Side-chain edits in a minibinder against a Knr4/Smi1-like protein

The target is the Knr4/Smi1-like domain-containing protein of Adhaeretor mobilis.

Target sequence: MGLMGLKSTHVSKSAVYPSIPTQYKVFVNERGLFEGFTSGRPGYIRLWALENIMEFNADLSVDELAPGYIAFAGNGAGEVAAFDGTGAVFMLPMIGMEAQYADPIASSFSELAGRFKYSRRPSVVMRVWRQFKFLFHPLRK

Starting binder sequence: QISPEERLFHSLFANGEFEEVLKRYYDYAKERNKKKKGKKLTEEEILEEAERQFLLALEKEIRIERIQDGEN

This is the structural model for those sequences.
């Protein structure tokens, strides 16, 4: 197995279904399901529980729409983070998903997790949500 | 104690991801319009399609978040 073979295989994008990296499993088991802001991309992230990943990928039809990827987190904005077969991290849209839209953001989960910011949410966000919720509620009546 | 819907909306609004993700949805709609046969959409119609697709994506993310929080 040579380095040149890895580069060629990655560029051609195989349809082989990836598995969840050990780095992710270990992180979730030891540190829990992170949700919060990141330095750099994705900006915001919520990790998915291991027992939910298969269901969420099925709900999003990832194996059909973006073969070679498995989604593991949302960005809070209608996009998912997904691993390819090497464990590199890409972003994909939840609606109109296609493999060609996969946008690389990190080389591994460990690199991505280094961006997690363990901080409190701003109070202004809660005020805006209350305004949005009231508008949404009356319209449903 | 925050609902999945509230959590997702507030993070989008607070960190500016709303604007960047909507722009990506707009770019996707432009690419679909370029490949469209027949009458092309106007710029306003492309934006309207992008906004609709983006709102559908937020609804889908909220549904996922509810399942993760144990709500059905």
């Amino acid at each position: 197995m040579g380095l040149m073979g890895l580069k060629s295989t990655h560029v051609s994008k195989s349809a082989v279904y990836p598995s969840i990296p050990t780095q992710y499993k270990v992180f979730v088991n030891e540190r829990g399901l992170f949700e919060g802001f990141t330095s750099g991309r994705p900006g915001y992230i919520r990790l998915w529980a291991l027992e939910n990943i298969m269901e969420f990928n099925a709900d999003l039809s990832v194996d059909e729409l973006a073969p070679g990827y498995i989604a593991f987190a949302g960005n809070g904005a209608g996009e998912v983070a997904a691993f390819d077969g090497t464990g590199a991290v890409f972003m994909l849209p939840m609606i109109g998903m296609e493999a060609q839209y996969a946008d690389p953001i990190a080389s591994s989960f460990s690199e991505l997790a280094g961006r997690f910011k363990y901080s409190r949410r701003p109070s202004v966000v809660m005020r805006v949500w209350r305004q949005f919720k009231f508008l949404f509620h009356p319209l449903r009546k | 104690q925050i609902s999945p819907e509230e959590r997702l909306f507030h993070s989008l609004f607070a960190n500016g991801e709303f604007e960047e993700v909507l722009k990506r949805y707009y770019d996707y709609a432009k690419e679909r319009n370029k490949k469209k046969k027949g009458k092309k959409l106007t710029e306003e119609e492309i934006l309207e399609e992008a906004e609709r697709q983006f709102l559908l994506a937020l609804e889908k993310e909220i549904r996922i978040e509810r399942i993760q929080d144990g709500e059905n």

All structures and changes in binding described here are computed predictions, not measurements.

With the starting binder as the reference, the first mutant has methionine in place of Ser3 and glutamine in place of Tyr25, and is predicted to bind more weakly. Binder Ser3 only grazes the target, whereas Tyr25, on helix 2, hydrogen-bonds to the target backbone at Gly78, Met94 and Ile95 and rests against Pro93 and Ile95. Glutamine keeps none of these contacts, making it the likelier cause of the loss.

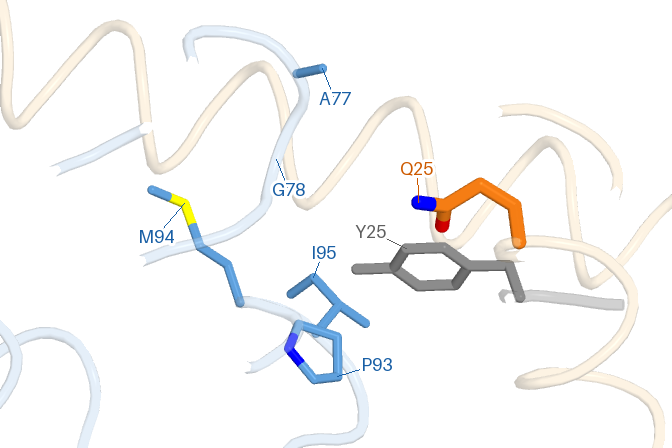
Glutamine (orange) in place of binder Tyr25 (gray), with target residues including Gly78, Met94 and Ile95 (blue). The close-ups each come from a single predicted structure, whose polar contacts are dashed; the text counts only contacts that most of the models share.

Glutamine in place of Glu17, with arginine in place of Ala57, is predicted to be strongly deleterious. Binder Gln17 gains a hydrogen bond to the backbone of target Pro42. On helix 3, Ala57 lies against target Gly78 and Ile95, and arginine also reaches Ala77. Its bulk may crowd this site, since binder Tyr25 loses its interactions with target Pro93 and Met94.

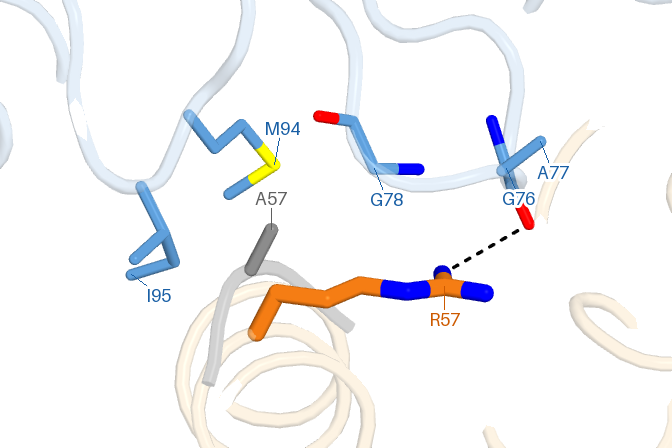
Arginine in place of binder Ala57, with target Ala77, Gly78 and Ile95.

A mutant with glutamine in place of Tyr28 and methionine in place of Leu56 is predicted to be neutral, and is not retained. Glutamine meets target Pro93 and Tyr101 as the tyrosine does, and methionine preserves the hydrophobic contact with target Ile95. Both binder positions appear to allow some variety.

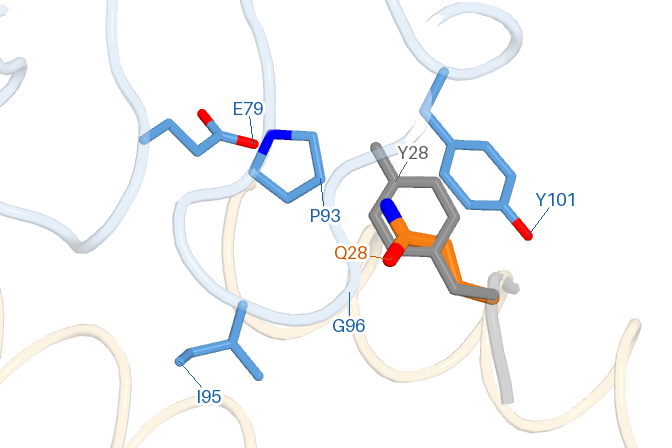
Glutamine in place of binder Tyr28, with target Pro93 and Tyr101.

Tyrosine in place of both Val21 and Ile64 leaves predicted binding about the same, and the reference stands. Binder Ile64 touches target Trp48, Phe56 and Leu60; tyrosine extends to Met94 and hydrogen-bonds to Asp59. Losses may offset these gains, for in the shifted complex binder position 21 parts from target Glu79, and binder Lys60 loses its hydrogen bond to the Asp59 backbone.

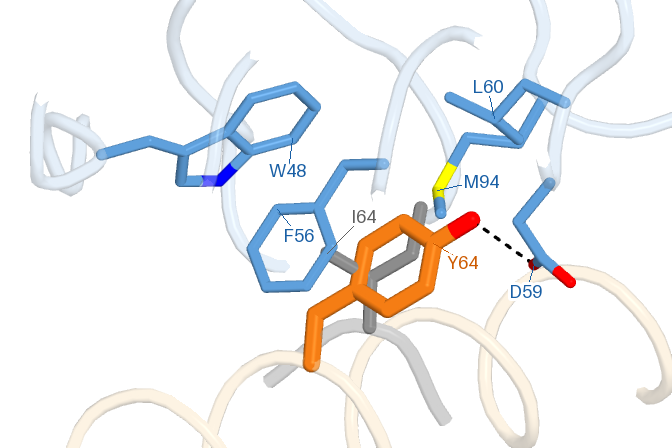
Tyrosine in place of binder Ile64, with target Trp48, Phe56, Asp59, Leu60 and Met94.

Lysine in place of Val21, combined with valine in place of Ala57, is computed to be highly unfavorable. Lysine keeps contact with target Ala77 but not Glu79. Valine still meets target Gly78 and Ile95, yet the binder moves, and its Tyr25, Tyr28 and Leu58 separate from target Pro93, Tyr101 and Ala77, respectively. Even a modest enlargement at position 57 may be too much, although the lysine could share the blame.

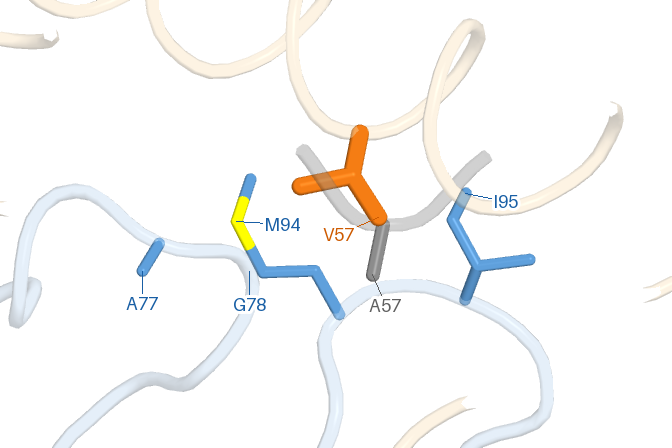
Valine in place of binder Ala57, with target Gly78 and Ile95.

The mutant with threonine in place of Leu8 and arginine in place of Tyr28 is predicted to bind more tightly, and becomes the reference. The contacts do not explain the gain: binder position 8 still only brushes target Gly76, and position 28 still lies against target Pro93 and Tyr101. A positive charge may suit the neighborhood of target Glu79, but neither edit is tested alone.

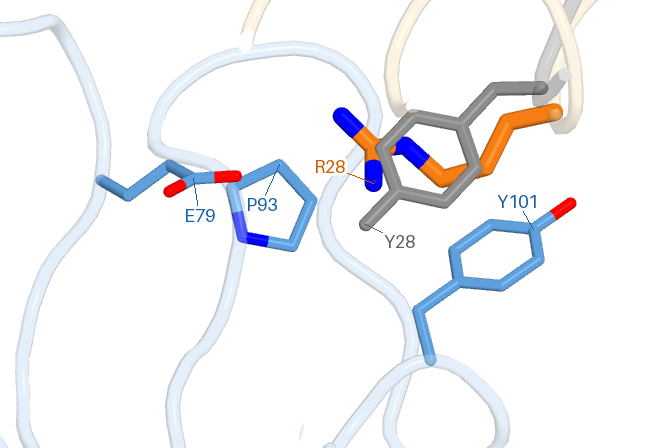
Arginine in place of binder Tyr28, with target Glu79, Pro93 and Tyr101.

Glutamine in place of Arg28 and glutamate in place of Lys35 are together predicted to be harmless, with no gain to carry forward. Although the binder shifts, glutamine maintains the contacts with target Pro93 and Tyr101, and position 35 gives up only a marginal contact with target Gln100. This argues against a strict need for positive charge at binder position 28.

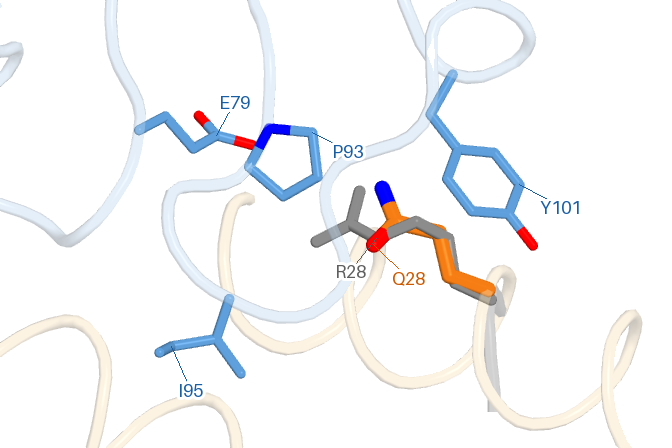
Glutamine in place of binder Arg28, with target Glu79, Pro93 and Tyr101.

Proline in place of Leu12, with phenylalanine in place of Arg24, is heavily disfavored by the calculation. Phenylalanine removes a like-charge encounter with target Arg41, but also the salt bridge to target Glu79. Binder position 12 trades target Ala77 for Phe37, and proline, lacking a backbone amide hydrogen, may distort helix 1. Either edit could drive the accompanying rearrangement, in which binder Tyr25 loses its hydrogen bond to target Met94.

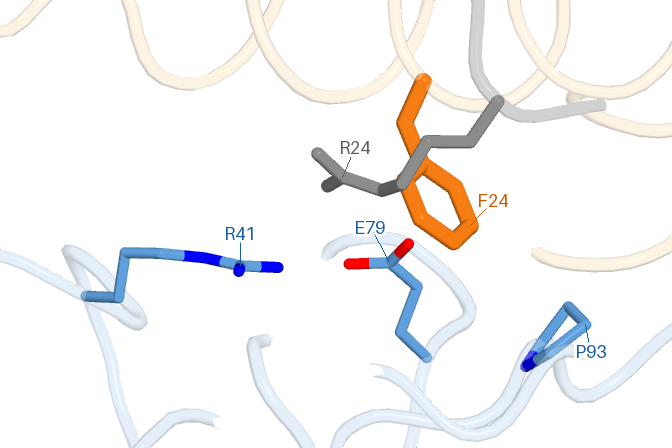
Phenylalanine in place of binder Arg24, with target Arg41, Glu79 and Pro93.

Serine in place of Val21, with phenylalanine in place of Ile64, is predicted to be beneficial, and both edits join the reference. The small serine adds a hydrogen bond to the backbone of target Ala77. Phenylalanine keeps target Trp48, Phe56 and Leu60 and reaches Asp59 and Met94, plausibly covering this largely hydrophobic patch better. As the binder resettles, its Arg28 and Lys60 form salt bridges with target Glu79 and Asp59, respectively. The gain cannot be assigned to one edit.

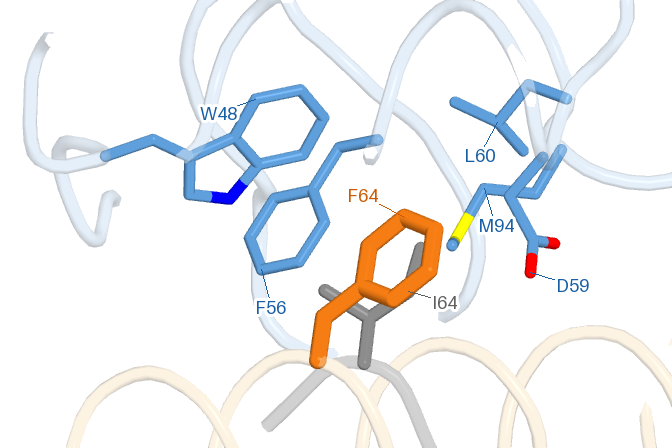
Phenylalanine in place of binder Ile64, with target Trp48, Phe56, Asp59, Leu60 and Met94.

With tryptophan in place of Phe9 and tyrosine in place of Phe13, computed binding is essentially unchanged, as is the reference. Neither original helix 1 residue has a stable target partner in the reference. Tryptophan finds target Leu135 and tyrosine skims Pro138, while the repositioned binder loses the salt bridge from its Asp69 to target Arg46.

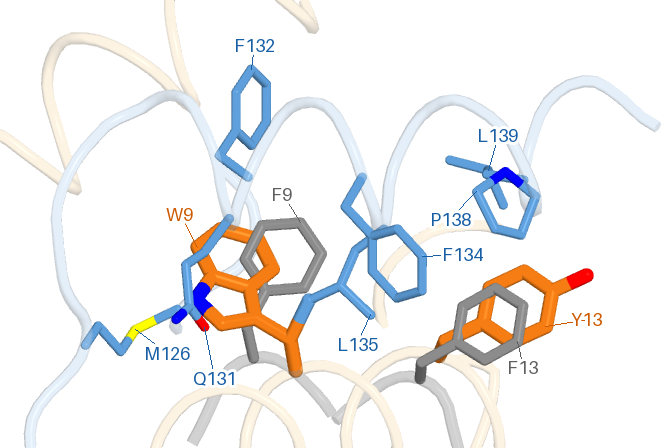
Tryptophan and tyrosine in place of binder Phe9 and Phe13, with target Leu135 and Pro138.

A mutant carrying isoleucine in place of Tyr25 and glutamate in place of Leu47 is predicted to bind much more weakly. Binder position 47 makes no lasting target contact in either form. Isoleucine, without tyrosine's reach or hydroxyl, forfeits the hydrogen bonds and ring contacts around target Gly78 and Ile95. The binder also shifts, and its Ala57 leaves Ile95. Removal of the tyrosine is the more plausible cause.

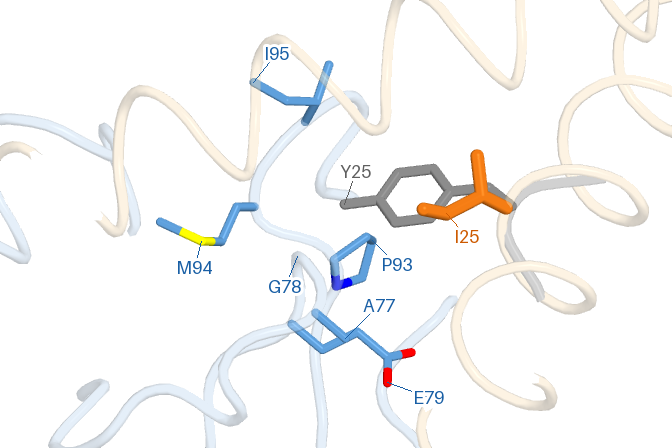
Isoleucine in place of binder Tyr25, with target Gly78, Pro93, Met94 and Ile95.

Tryptophan in place of Phe9, paired with alanine in place of Ser11, is predicted to be neutral and is not adopted. These previously unengaged binder positions now meet target Trp129 and Phe37, respectively, while binder Glu61 loses a hydrogen bond to target Asn75. The added nonpolar contacts seem to bring no net advantage.

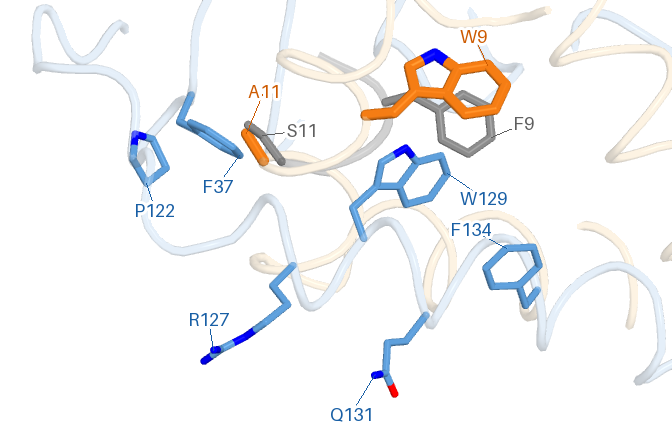
Tryptophan and alanine in place of binder Phe9 and Ser11, with target Phe37 and Trp129.

Lysine in place of Tyr25 and proline in place of Leu47 are jointly predicted to be harmful. Lysine hydrogen-bonds to the backbone of target Ile95 but reproduces none of tyrosine's other interactions, and the salt bridge between binder Arg28 and target Glu79 is lost as the binder moves. A flexible donor appears to be a poor substitute for the phenol ring. Proline makes no stable target contact, but may also strain helix 3.

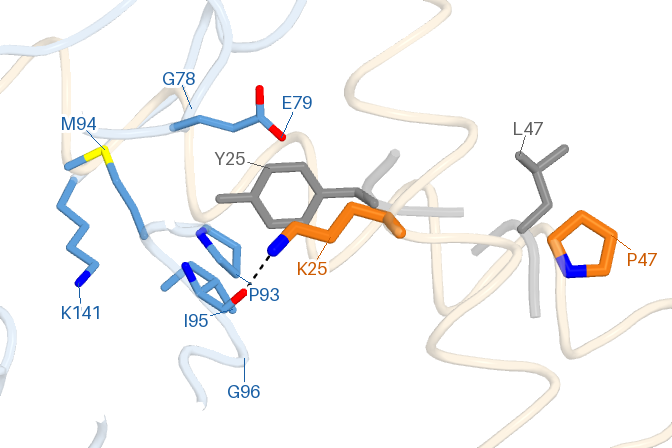
Lysine and proline in place of binder Tyr25 and Leu47, with target Gly78, Glu79 and Ile95.

For asparagine in place of His10 with tyrosine in place of Phe13, the calculation shows no clear preference, so the reference is kept. The binder's placement changes, but neither position engages the target consistently before or after the edits, which probably accounts for the indifference.

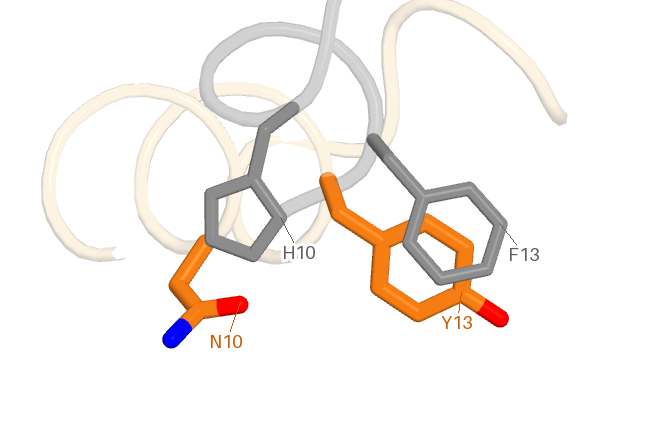
Asparagine and tyrosine in place of binder His10 and Phe13, with the old binder overlaid on the new pose and no target residue near enough to draw.

Tryptophan in place of Phe9, with asparagine in place of Glu17, is computed to be neither favorable nor unfavorable, and is set aside. In a shifted complex, tryptophan gains target Phe37, Arg121 and Pro122, and binder position 17 exchanges contact with target Gly43 for a hydrogen bond to the Asn75 backbone. Binder Trp9 finds different partners in each mutant that carries it, suggesting that it has no defined pocket.

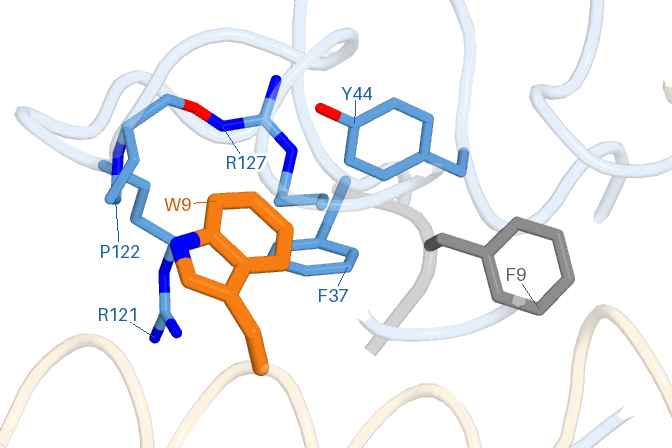
Tryptophan in place of binder Phe9, with target Phe37, Arg121 and Pro122 and the old binder overlaid on the new pose.

Arginine in place of Ala57, with serine in place of Asp69, is disfavored by the calculation. Serine reduces a salt bridge with target Arg46 to a hydrogen bond. Arginine adds contact with target Met94, but the binder is displaced: its Leu58 leaves target Ala77, and its Glu61 loses hydrogen bonds to target Asn75 and Gly76. Crowding at position 57 again fits, although the lost salt bridge may contribute.

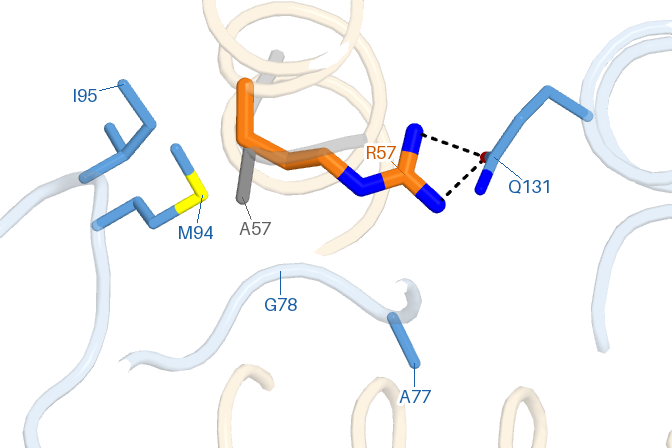
Arginine in place of binder Ala57, with target Ala77, Gly78, Met94 and Ile95.

The best design overall, predicted to bind more tightly than the starting binder and modelled with a confident interface, has threonine in place of Leu8, serine in place of Val21, arginine in place of Tyr28 and phenylalanine in place of Ile64.

Final binder sequence: QISPEERTFHSLFANGEFEESLKRYYDRAKERNKKKKGKKLTEEEILEEAERQFLLALEKEIRFERIQDGEN

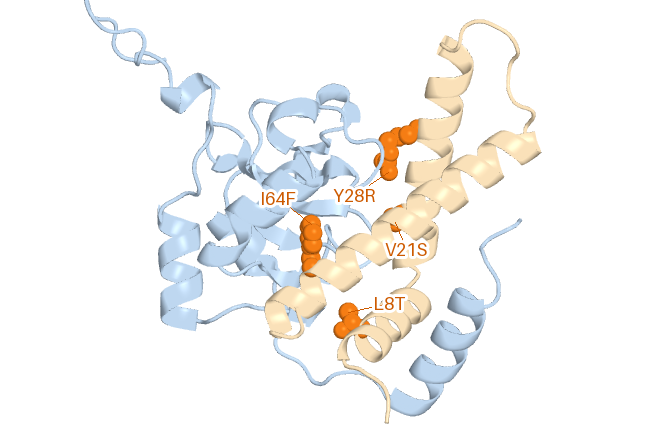
The final complex, with the target pale blue, the binder pale orange and side chains that differ from the start as orange spheres.

The predictions favor an interface carried by binder helices 2 and 3. On helix 2, they favor tyrosine at position 25, which combines hydrogen bonds to the target backbone with ring contacts at target Pro93 and Ile95. Around it, the preferred design has a small hydrogen-bonding serine at 21 facing target Ala77, and arginines at 24 and 28 paired with target Glu79, although glutamine is tolerated at 28 in the backgrounds tested.

On helix 3, they favor a small alanine at 57 against target Gly78 and Ile95 and, together with Ser21, phenylalanine at 64 over target Trp48, Phe56 and Leu60. Binder Glu61 and Gln68 hydrogen-bond to the target backbone, Lys60 and Arg63 pair with target Asp59, and binder Glu65 and Asp69 pair with target Arg46, though none of these is tested individually. The edits to avoid, each seen only alongside another, are replacing Tyr25, enlarging Ala57, removing the salt bridge of Arg24 and putting proline in a helix. Larger aromatic side chains on helix 1 offer no predicted gain.